Substitutions in a minibinder against flagellar FliJ

The target, FliJ from Alphaproteobacteria (possibly one domain of it): MKKNKYDTFLVLKKVKKNKLLHNLSTLNIEKNKVQLVRETLNEMIDSTDLNKVGESYGLDLKVNANFRQSLMNKLEISSNRAAHLQNEINYNLSEIGKIDKQKQKIREKKKLTDLKKEKLLDMKKDNYIRPKNQVPF

The starting 85-residue minibinder: RRRRREFRRNGRSPDRILDLIRRVRRDPRRGDPADMLKILVAIFLALRRVARRANGNGDPEVITRIAQEVHELLMGLMSRLMDEE

The two are predicted to dock like this:
Amino acid sequence: MKKNKYDTFLVLKKVKKNKLLHNLSTLNIEKNKVQLVRETLNEMIDSTDLNKVGESYGLDLKVNANFRQSLMNKLEISSNRAAHLQNEINYNLSEIGKIDKQKQKIREKKKLTDLKKEKLLDMKKDNYIRPKNQVPF
Amino acid sequence: RRRRREFRRNGRSPDRILDLIRRVRRDPRRGDPADMLKILVAIFLALRRVARRANGNGDPEVITRIAQEVHELLMGLMSRLMDEE
């Protein structure tokens, strides 16, 4: 017994969707790691803000400025990484939405095809009964 | 969950901080890098607070050097978390 072509299409769409869901899971894990890095950098950068400290006797101002610049450079890199990851996440979500819409259309086509087959069989049964009743054979 | 309960007590022990730095440098892939990042950030912030307030108490140059070493470890851990080399 062969599978209906619409059943085969639905299986193919399910496989594609599962790959996108796996990619999404991996991307969210990476996004969380980058967000931790960004939070950490913001805390460290705040510690270099001389306006928040009234006493700076043990602080080398040039070393602090170089350190702050290094942190801000890393923050820029991590922010660009986070934006890239969010774009990839959004792309995967959009593709999942397209697949779900395609699966719905395939299911609707299958339902209509099955209904047409049922109606045709009912019409054949009615016609067979009617000729029998009208013919003395 | 790696034992965050001890950070406050270790902020006053430069020898324990130096031992942690040496262990991390010897095997930087040991343990969960996210947990280690949180530990080292807390130590870094505590060291900078002490260095800013060291008005003849202790050696602020030594504390500043230790904070710079912790910073280098932090930059390496952050690169690992973002898959940078």
């Amino acid at each position: 017994m062969k599978k209906n072509k619409y059943d085969t299409f639905l299986v193919l769409k399910k496989v594609k969707k599962n790959k996108l869901l796996h990619n999404l899971s991996t991307l969210n894990i990476e996004k969380n790691k980058v967000q931790l890095v960004r939070e950490t950098l913001n805390e460290m950068i705040d510690s270099t803000d001389l306006n928040k400290v009234g006493e700076s006797y043990g602080l080398d101002l040039k070393v602090n400025a170089n350190f702050r610049q290094s942190l801000m450079n890393k923050l820029e890199i991590s922010s660009n990484r986070a934006a890239h990851l969010q774009n990839e996440i959004n792309y995967n979500l959009s593709e999942i939405g397209k697949i779900d819409k395609q699966k719905q259309k395939i299911r609707e086509k299958k339902k209509l095809t099955d209904l047409k087959k049922e109606k045709l069989l009912d019409m054949k049964k009615d016609n067979y009964i009617r000729p029998k009743n009208q013919v003395p054979f | 969950r790696r034992r965050r309960r001890e950070f406050r007590r270790n902020g006053r022990s430069p020898d324990r901080i130096l031992d942690l730095i040496r262990r991390v440098r010897r095997d930087p892939r040991r343990g969960d890098p996210a947990d280690m990042l949180k530990i080292l950030v807390a130590i870094f912030l505590a060291l900078r607070r002490v260095a800013r307030r060291a008005n003849g108490n202790g050696d602020p140059e030594v504390i500043t050097r230790i904070a710079q070493e912790v910073h280098e470890l932090l930059m390496g851990l952050m690169s690992r978390l973002m898959d940078e080399e």

The site lay along two helical stretches of FliJ, roughly Lys33 to Thr48 and Val63 to Arg81, and the loop between them. The binder's third and fourth helices covered a hydrophobic strip that included the target's Val37, Leu41, Met44 and Phe67, with Glu43 and Lys74 at its edges. All structures and binding effects here are model predictions, not experimental findings. Substitutions always refer to the binder, and the parent sequence is the best design up to that point.

1. Threonine 64, in helix 4, was changed to arginine. It had only grazed the target's Gly58. Predicted binding was essentially unchanged, and the parent was kept. The arginine found no steady partner, so its charge apparently added nothing.

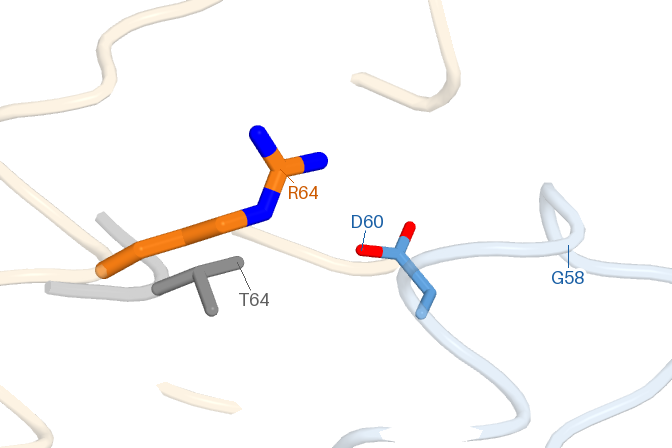
Threonine 64 to arginine near the target's Gly58 and Asp60, with the old side chain gray, the new one orange and target residues blue. Dashes in these pictures mark polar contacts in a single prediction; only those that persist from model to model count as bonds in the text.

2. Methionine 78 to phenylalanine replaced a helix 4 residue resting on the target's Val37 and Leu41. The mutant was a poorer predicted binder and was dropped. The ring kept both contacts and also reached the target's Thr40, Met44 and Lys74, so lost contact was not the explanation. Flexible methionine may simply have fitted better between the helices.

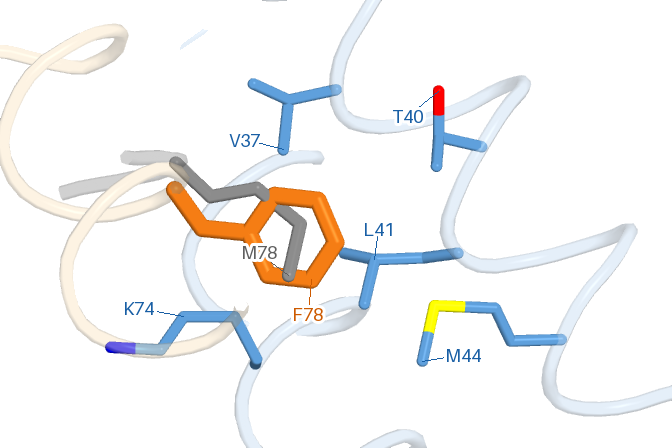
Methionine 78 to phenylalanine among the target's Val37, Thr40, Leu41, Met44 and Lys74.

3. Valine 41, which lay in helix 3 against the target's Thr40, became lysine. The modelled interface was about as good as before, and the parent stood. Lysine kept that contact and formed a salt bridge to the target's Glu43, but exposed ion pairs often barely repay the cost of shedding water.

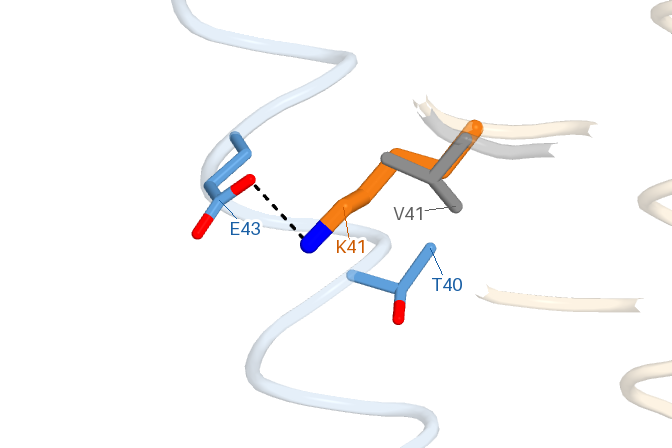
Valine 41 to lysine beside the target's Thr40 and Glu43.

4. Histidine 71 to leucine altered a helix 4 residue lying against the target's Phe67. This was a better predicted binder and became the parent sequence. Leucine touched the same ring, and the binder's Val41 gained contact with the target's Met44. A nonpolar side chain probably suited this greasy patch better than a polar imidazole.

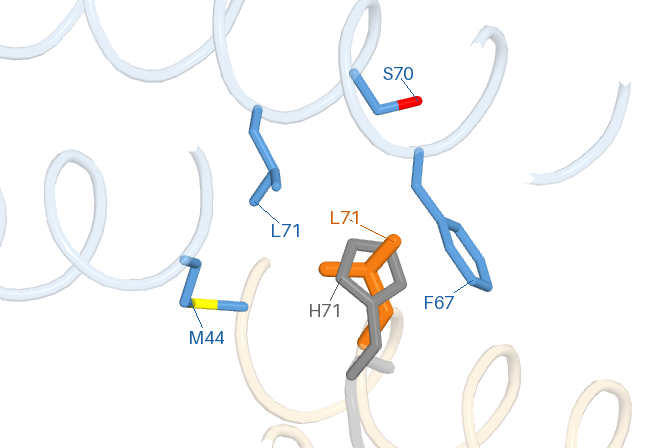
Histidine 71 to leucine near the target's Met44, Phe67, Ser70 and Leu71.

5. This mutant combined arginine 48 to glutamine, leucine 81 to valine and methionine 82 to leucine. On the target, the arginine had engaged Asn64 and Phe67, the leucine Lys33 and Val37, and the methionine Val34, Val37, Ser78 and Arg81. It was expected to be a much weaker binder and was discarded. Gln48 lost both partners, while Val81 and Leu82 kept most of theirs. Poorer packing at the end of helix 4 may have contributed, but no single substitution could be blamed.

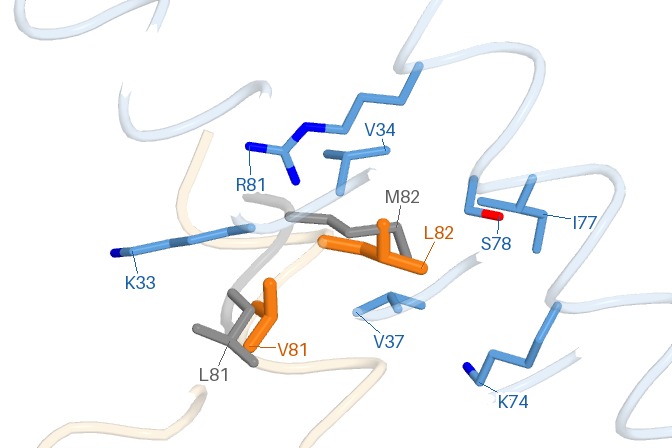
Methionine 82 to leucine and leucine 81 to valine near the target's Lys33, Val34, Val37, Ser78 and Arg81.

6. Arginine 52 to alanine and arginine 53 to alanine came with serine 79 to glutamate. Arg52 had met the target's loop at Val53, Ser56 and Tyr57, Arg53 had no steady partner, and Ser79 had hydrogen-bonded to the target's Lys74. Together they were expected to hurt, and none was kept. Glu79 made a salt bridge with that lysine, but Ala52 largely let go of the loop, which may have outweighed it.

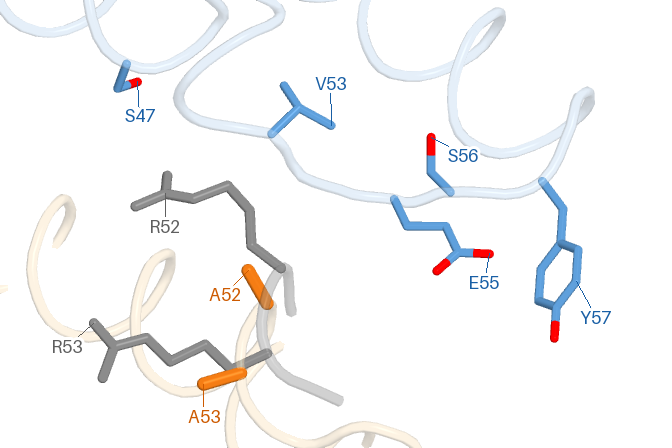
Arginine 52 to alanine and arginine 53 to alanine by the target's Val53, Ser56 and Tyr57.

7. Arginine 48 to glutamine was tested alone, at the helix 3 position that hydrogen-bonded to the target's Asn64 and leaned on its Phe67. Predicted binding held level, so the parent remained. Glutamine kept only the ring contact, suggesting that the hydrogen bond was dispensable and that this substitution alone did not explain mutant 5.

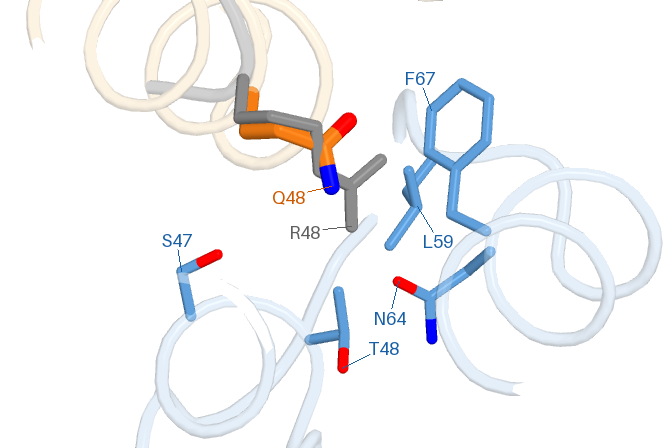
Arginine 48 to glutamine near the target's Ser47, Asn64 and Phe67.

8. Next came alanine 34 to tyrosine, glutamine 68 to asparagine and methionine 75 to aspartate. On the target, these residues had respectively brushed Leu36, touched Phe67, and covered Ser70, Leu71 and Lys74. The modelled interface deteriorated sharply, and the mutant was rejected. The binder shifted, with Tyr34 against Leu36, Asn68 out of contact and Asp75 paired with Lys74. Trading methionine's broad packing for a charge was a plausible cause, though it was not isolated.

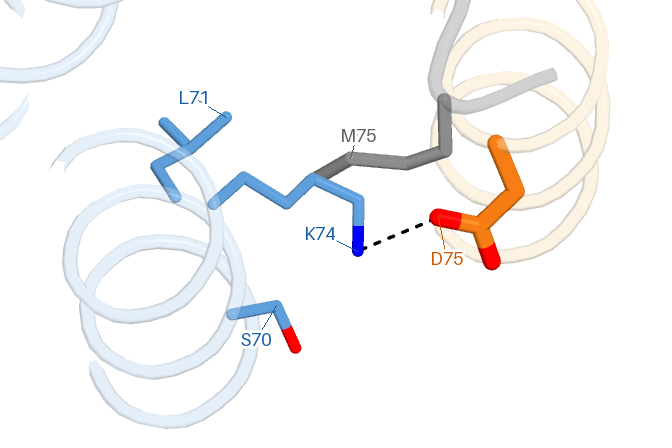
Methionine 75 to aspartate opposite the target's Ser70, Leu71 and Lys74.

9. Arginine 52 to valine was combined with leucine 81 to threonine and aspartate 83 to glutamate. The arginine had held the target's loop, the leucine had covered its Lys33 and Val37, and the aspartate had skimmed its Arg81. A far poorer predicted binder resulted and was set aside. It could not be placed reliably on the target, perhaps because both ends of the interface had been disturbed at once.

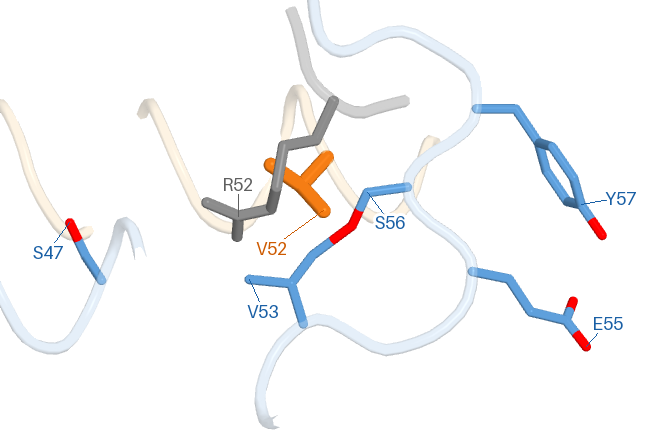
Arginine 52 to valine near the target's Val53, Ser56 and Tyr57.

10. Valine 70 to serine changed a helix 4 residue with no lasting target contact. It was expected to hurt greatly and was not retained. No convincing complex emerged. The contacts offered no explanation, but the valine may have supported the binder's own core, where serine would be a poor substitute.

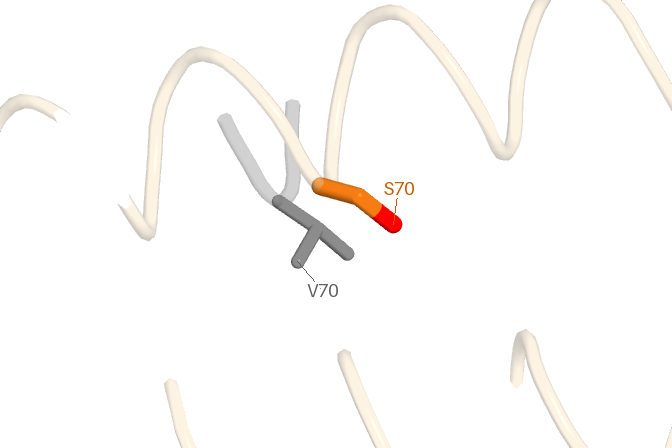
Valine 70 to serine, with no target residue close enough to draw.

11. Lysine 38 to arginine, arginine 52 to threonine and alanine 67 to isoleucine were made together. The lysine and alanine had just reached the target's Leu36 and Phe67, respectively, while the arginine lay on its loop. Predicted binding scarcely moved, and the parent stayed. Arg38 and Ile67 packed more closely, and Thr52 met the target's Val53 and Leu59. The binder's Arg48 and Thr64 lost contacts, possibly cancelling any gain.

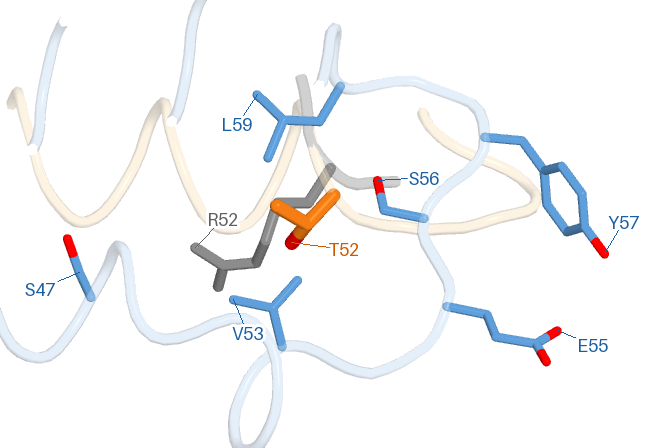
Arginine 52 to threonine beside the target's Val53, Tyr57 and Leu59.

12. Leucine 37 to glycine accompanied phenylalanine 44 to tryptophan and asparagine 55 to isoleucine. On the target, the leucine had rested on Leu36 and Thr40, the phenylalanine on Met44, and the asparagine lightly on Tyr57. Expected to be a far weaker binder, the mutant was abandoned. Its position on the target was uncertain. Glycine removed a packing side chain and could have loosened helix 3, although the three effects were inseparable.

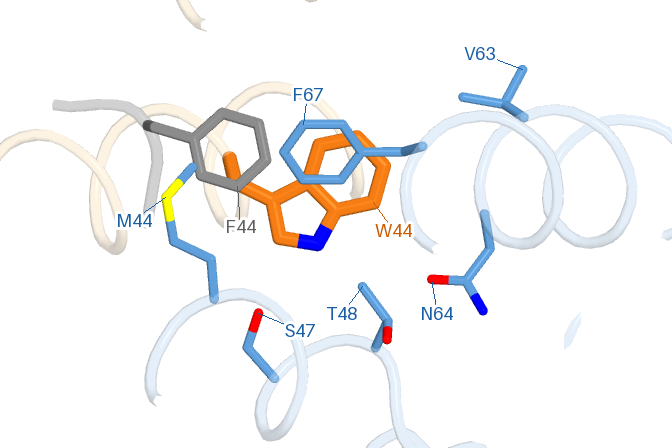
Phenylalanine 44 to tryptophan near the target's Met44, Val63 and Phe67.

13. Valine 41 to glycine, arginine 48 to glutamine and isoleucine 66 to leucine formed the next mutant. The valine had touched the target's Thr40 and Met44, the arginine its Asn64 and Phe67, and the isoleucine nothing consistently. The modelled interface improved, and all three entered the parent sequence. Gly41 hardly touched the target and Leu66 made no steady contact, but Gln48 now lay on the target's Ser47 and hydrogen-bonded to its Tyr57. The binder's Leu37, Lys38 and Leu45 also gained contacts, so helix 3 may have settled closer. Glutamine alone had been neutral, and the credit belonged to the combination.

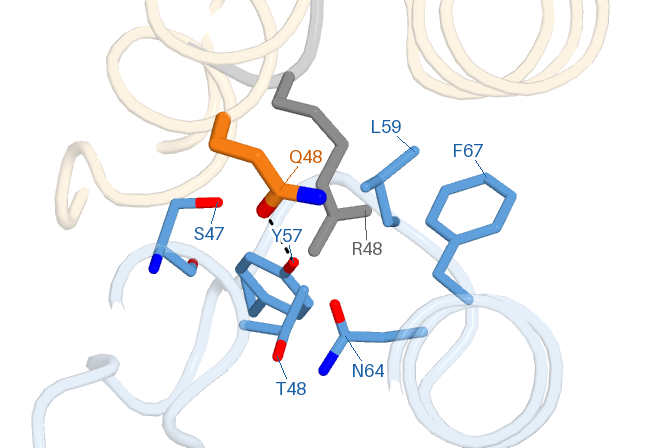
Arginine 48 to glutamine among the target's Ser47, Tyr57, Asn64 and Phe67.

14. Phenylalanine 44 to tryptophan returned, with arginine 52 to serine and asparagine 55 to alanine. The ring had sat against the target's Met44, Phe67 and Leu71, the arginine had touched its Val53 and bonded to the backbone of its Ser47 and Asp49, and the asparagine had been free. The set was predicted to be neutral and was not adopted. Trp44 kept the same partners, while Ser52 only brushed the loop. Tryptophan's tolerance here pointed toward the other substitutions in mutant 12, although the parent differed.

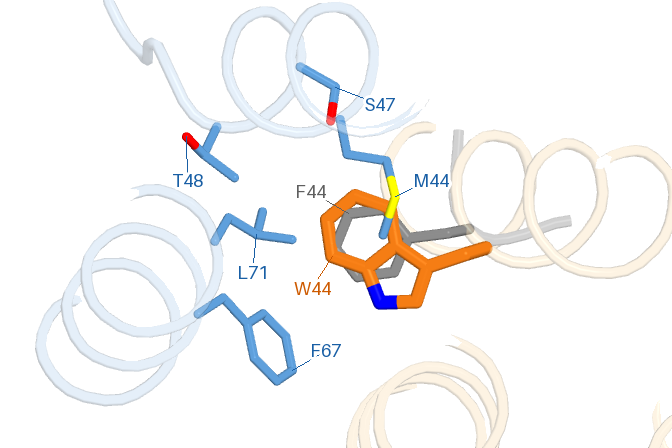
Phenylalanine 44 to tryptophan against the target's Met44, Phe67 and Leu71.

15. Leucine 45, on helix 3 beside the target's Glu43 and Met44, was shortened to valine. The mutant was a comparable predicted binder, leaving the parent in place. Valine kept Met44 and exchanged Glu43 for Ser47, suggesting that a smaller hydrophobic residue sufficed.

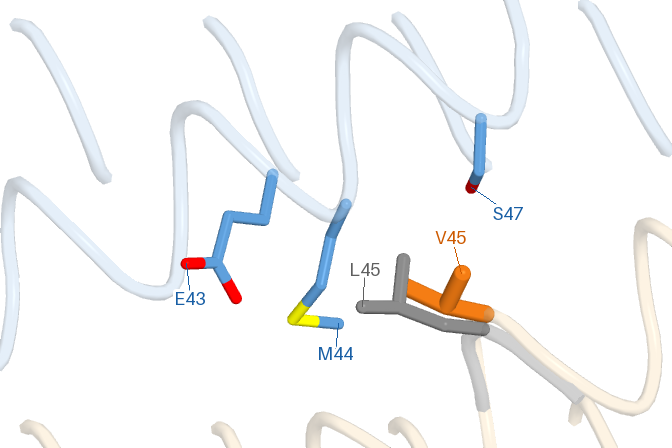
Leucine 45 to valine near the target's Glu43, Met44 and Ser47.

16. Leucine 81 to valine, now alone, replaced the residue covering the target's Lys33 and Val37. It was expected to be a weaker binder and was dropped. Both contacts survived, but the binder's distant Ala51 lost its hold on the target's Gly58 and Leu59. Valine, shorter and less suited to helices, may have subtly changed how the binder sat.

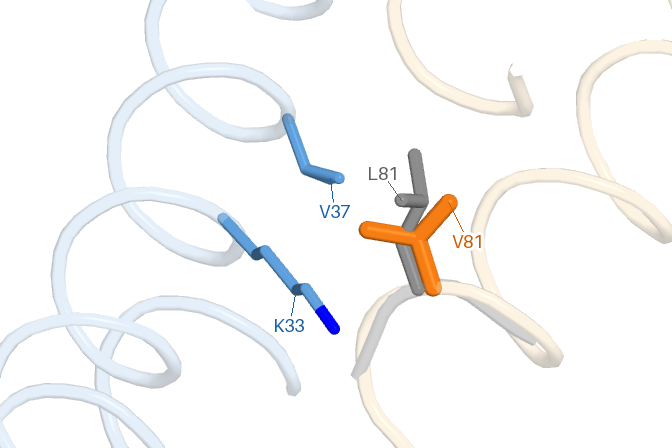
Leucine 81 to valine opposite the target's Lys33 and Val37.

17. Lysine 38 to tyrosine was joined by glycine 56 to alanine and glutamine 68 to leucine. The lysine had touched the target's Leu36 and the glutamine its Phe67, while the glycine sat in a binder loop without a partner. Predicted binding was far poorer, and the parent was retained. With no trustworthy arrangement to inspect, the cause stayed open, though the loop may have needed glycine's flexibility.

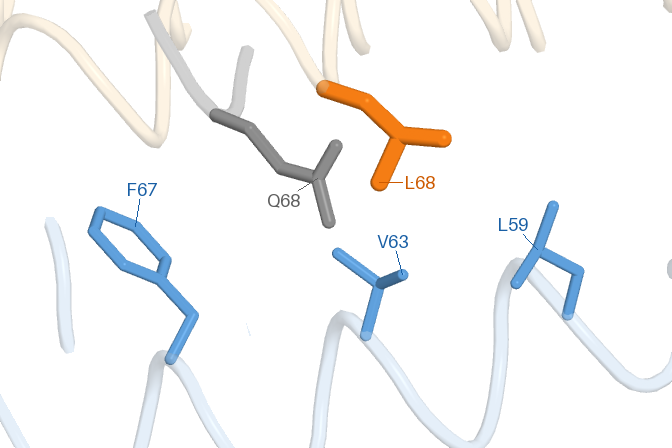
Glutamine 68 to leucine near the target's Leu59, Val63 and Phe67.

18. Alanine 54 to glycine was made with leucine 74 to alanine and serine 79 to alanine. The old residues had, in turn, made a backbone hydrogen bond to the target's Ser56, touched its Met44 and hydrogen-bonded to its Lys74. The modelled interface neither improved nor deteriorated appreciably, and the parent stood. Gly54 kept the backbone bond, Ala74 barely reached Met44 and Ala79 lost its partner, so those two side-chain contacts seemed expendable in this combination.

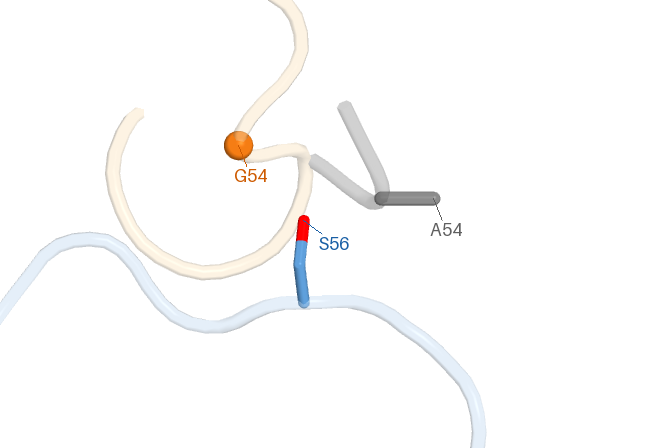
Alanine 54 to glycine by the target's Ser56, with the old binder laid onto the new pose.

The best design was mutant 13, carrying histidine 71 to leucine, valine 41 to glycine, arginine 48 to glutamine and isoleucine 66 to leucine. It was a far better predicted binder than the start, with a confidently modelled interface.

Its sequence: RRRRREFRRNGRSPDRILDLIRRVRRDPRRGDPADMLKILGAIFLALQRVARRANGNGDPEVITRLAQEVLELLMGLMSRLMDEE

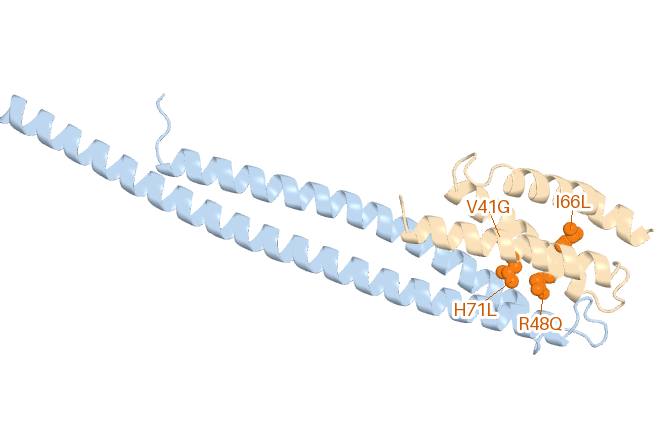
The final complex, with the target pale blue, the binder pale orange and side chains that differ from the start as orange spheres.

The predictions favored well-fitted hydrophobic cover along FliJ's helices. That meant an aromatic at binder position 44 and leucine at 71 over the target's Met44, Phe67 and Leu71, and Leu37, Met78, Leu81 and Met82 around the target's Val37. Binder Met75 covered the target's Leu71 and Lys74, although its importance was not tested alone. At the target's loop, the favored design used Gln48 and the backbones of Ala51 and Ala54 for hydrogen bonds, with glycine further back at 41. Arg52 also bonded there but was replaceable in some combinations.

The predictions argued against phenylalanine at binder position 78, valine at 81 and serine at 70, even though the last lay outside the interface. New salt bridges to the target's Glu43 or Lys74 never came with a predicted gain, and additional contacts did not by themselves make a better predicted binder.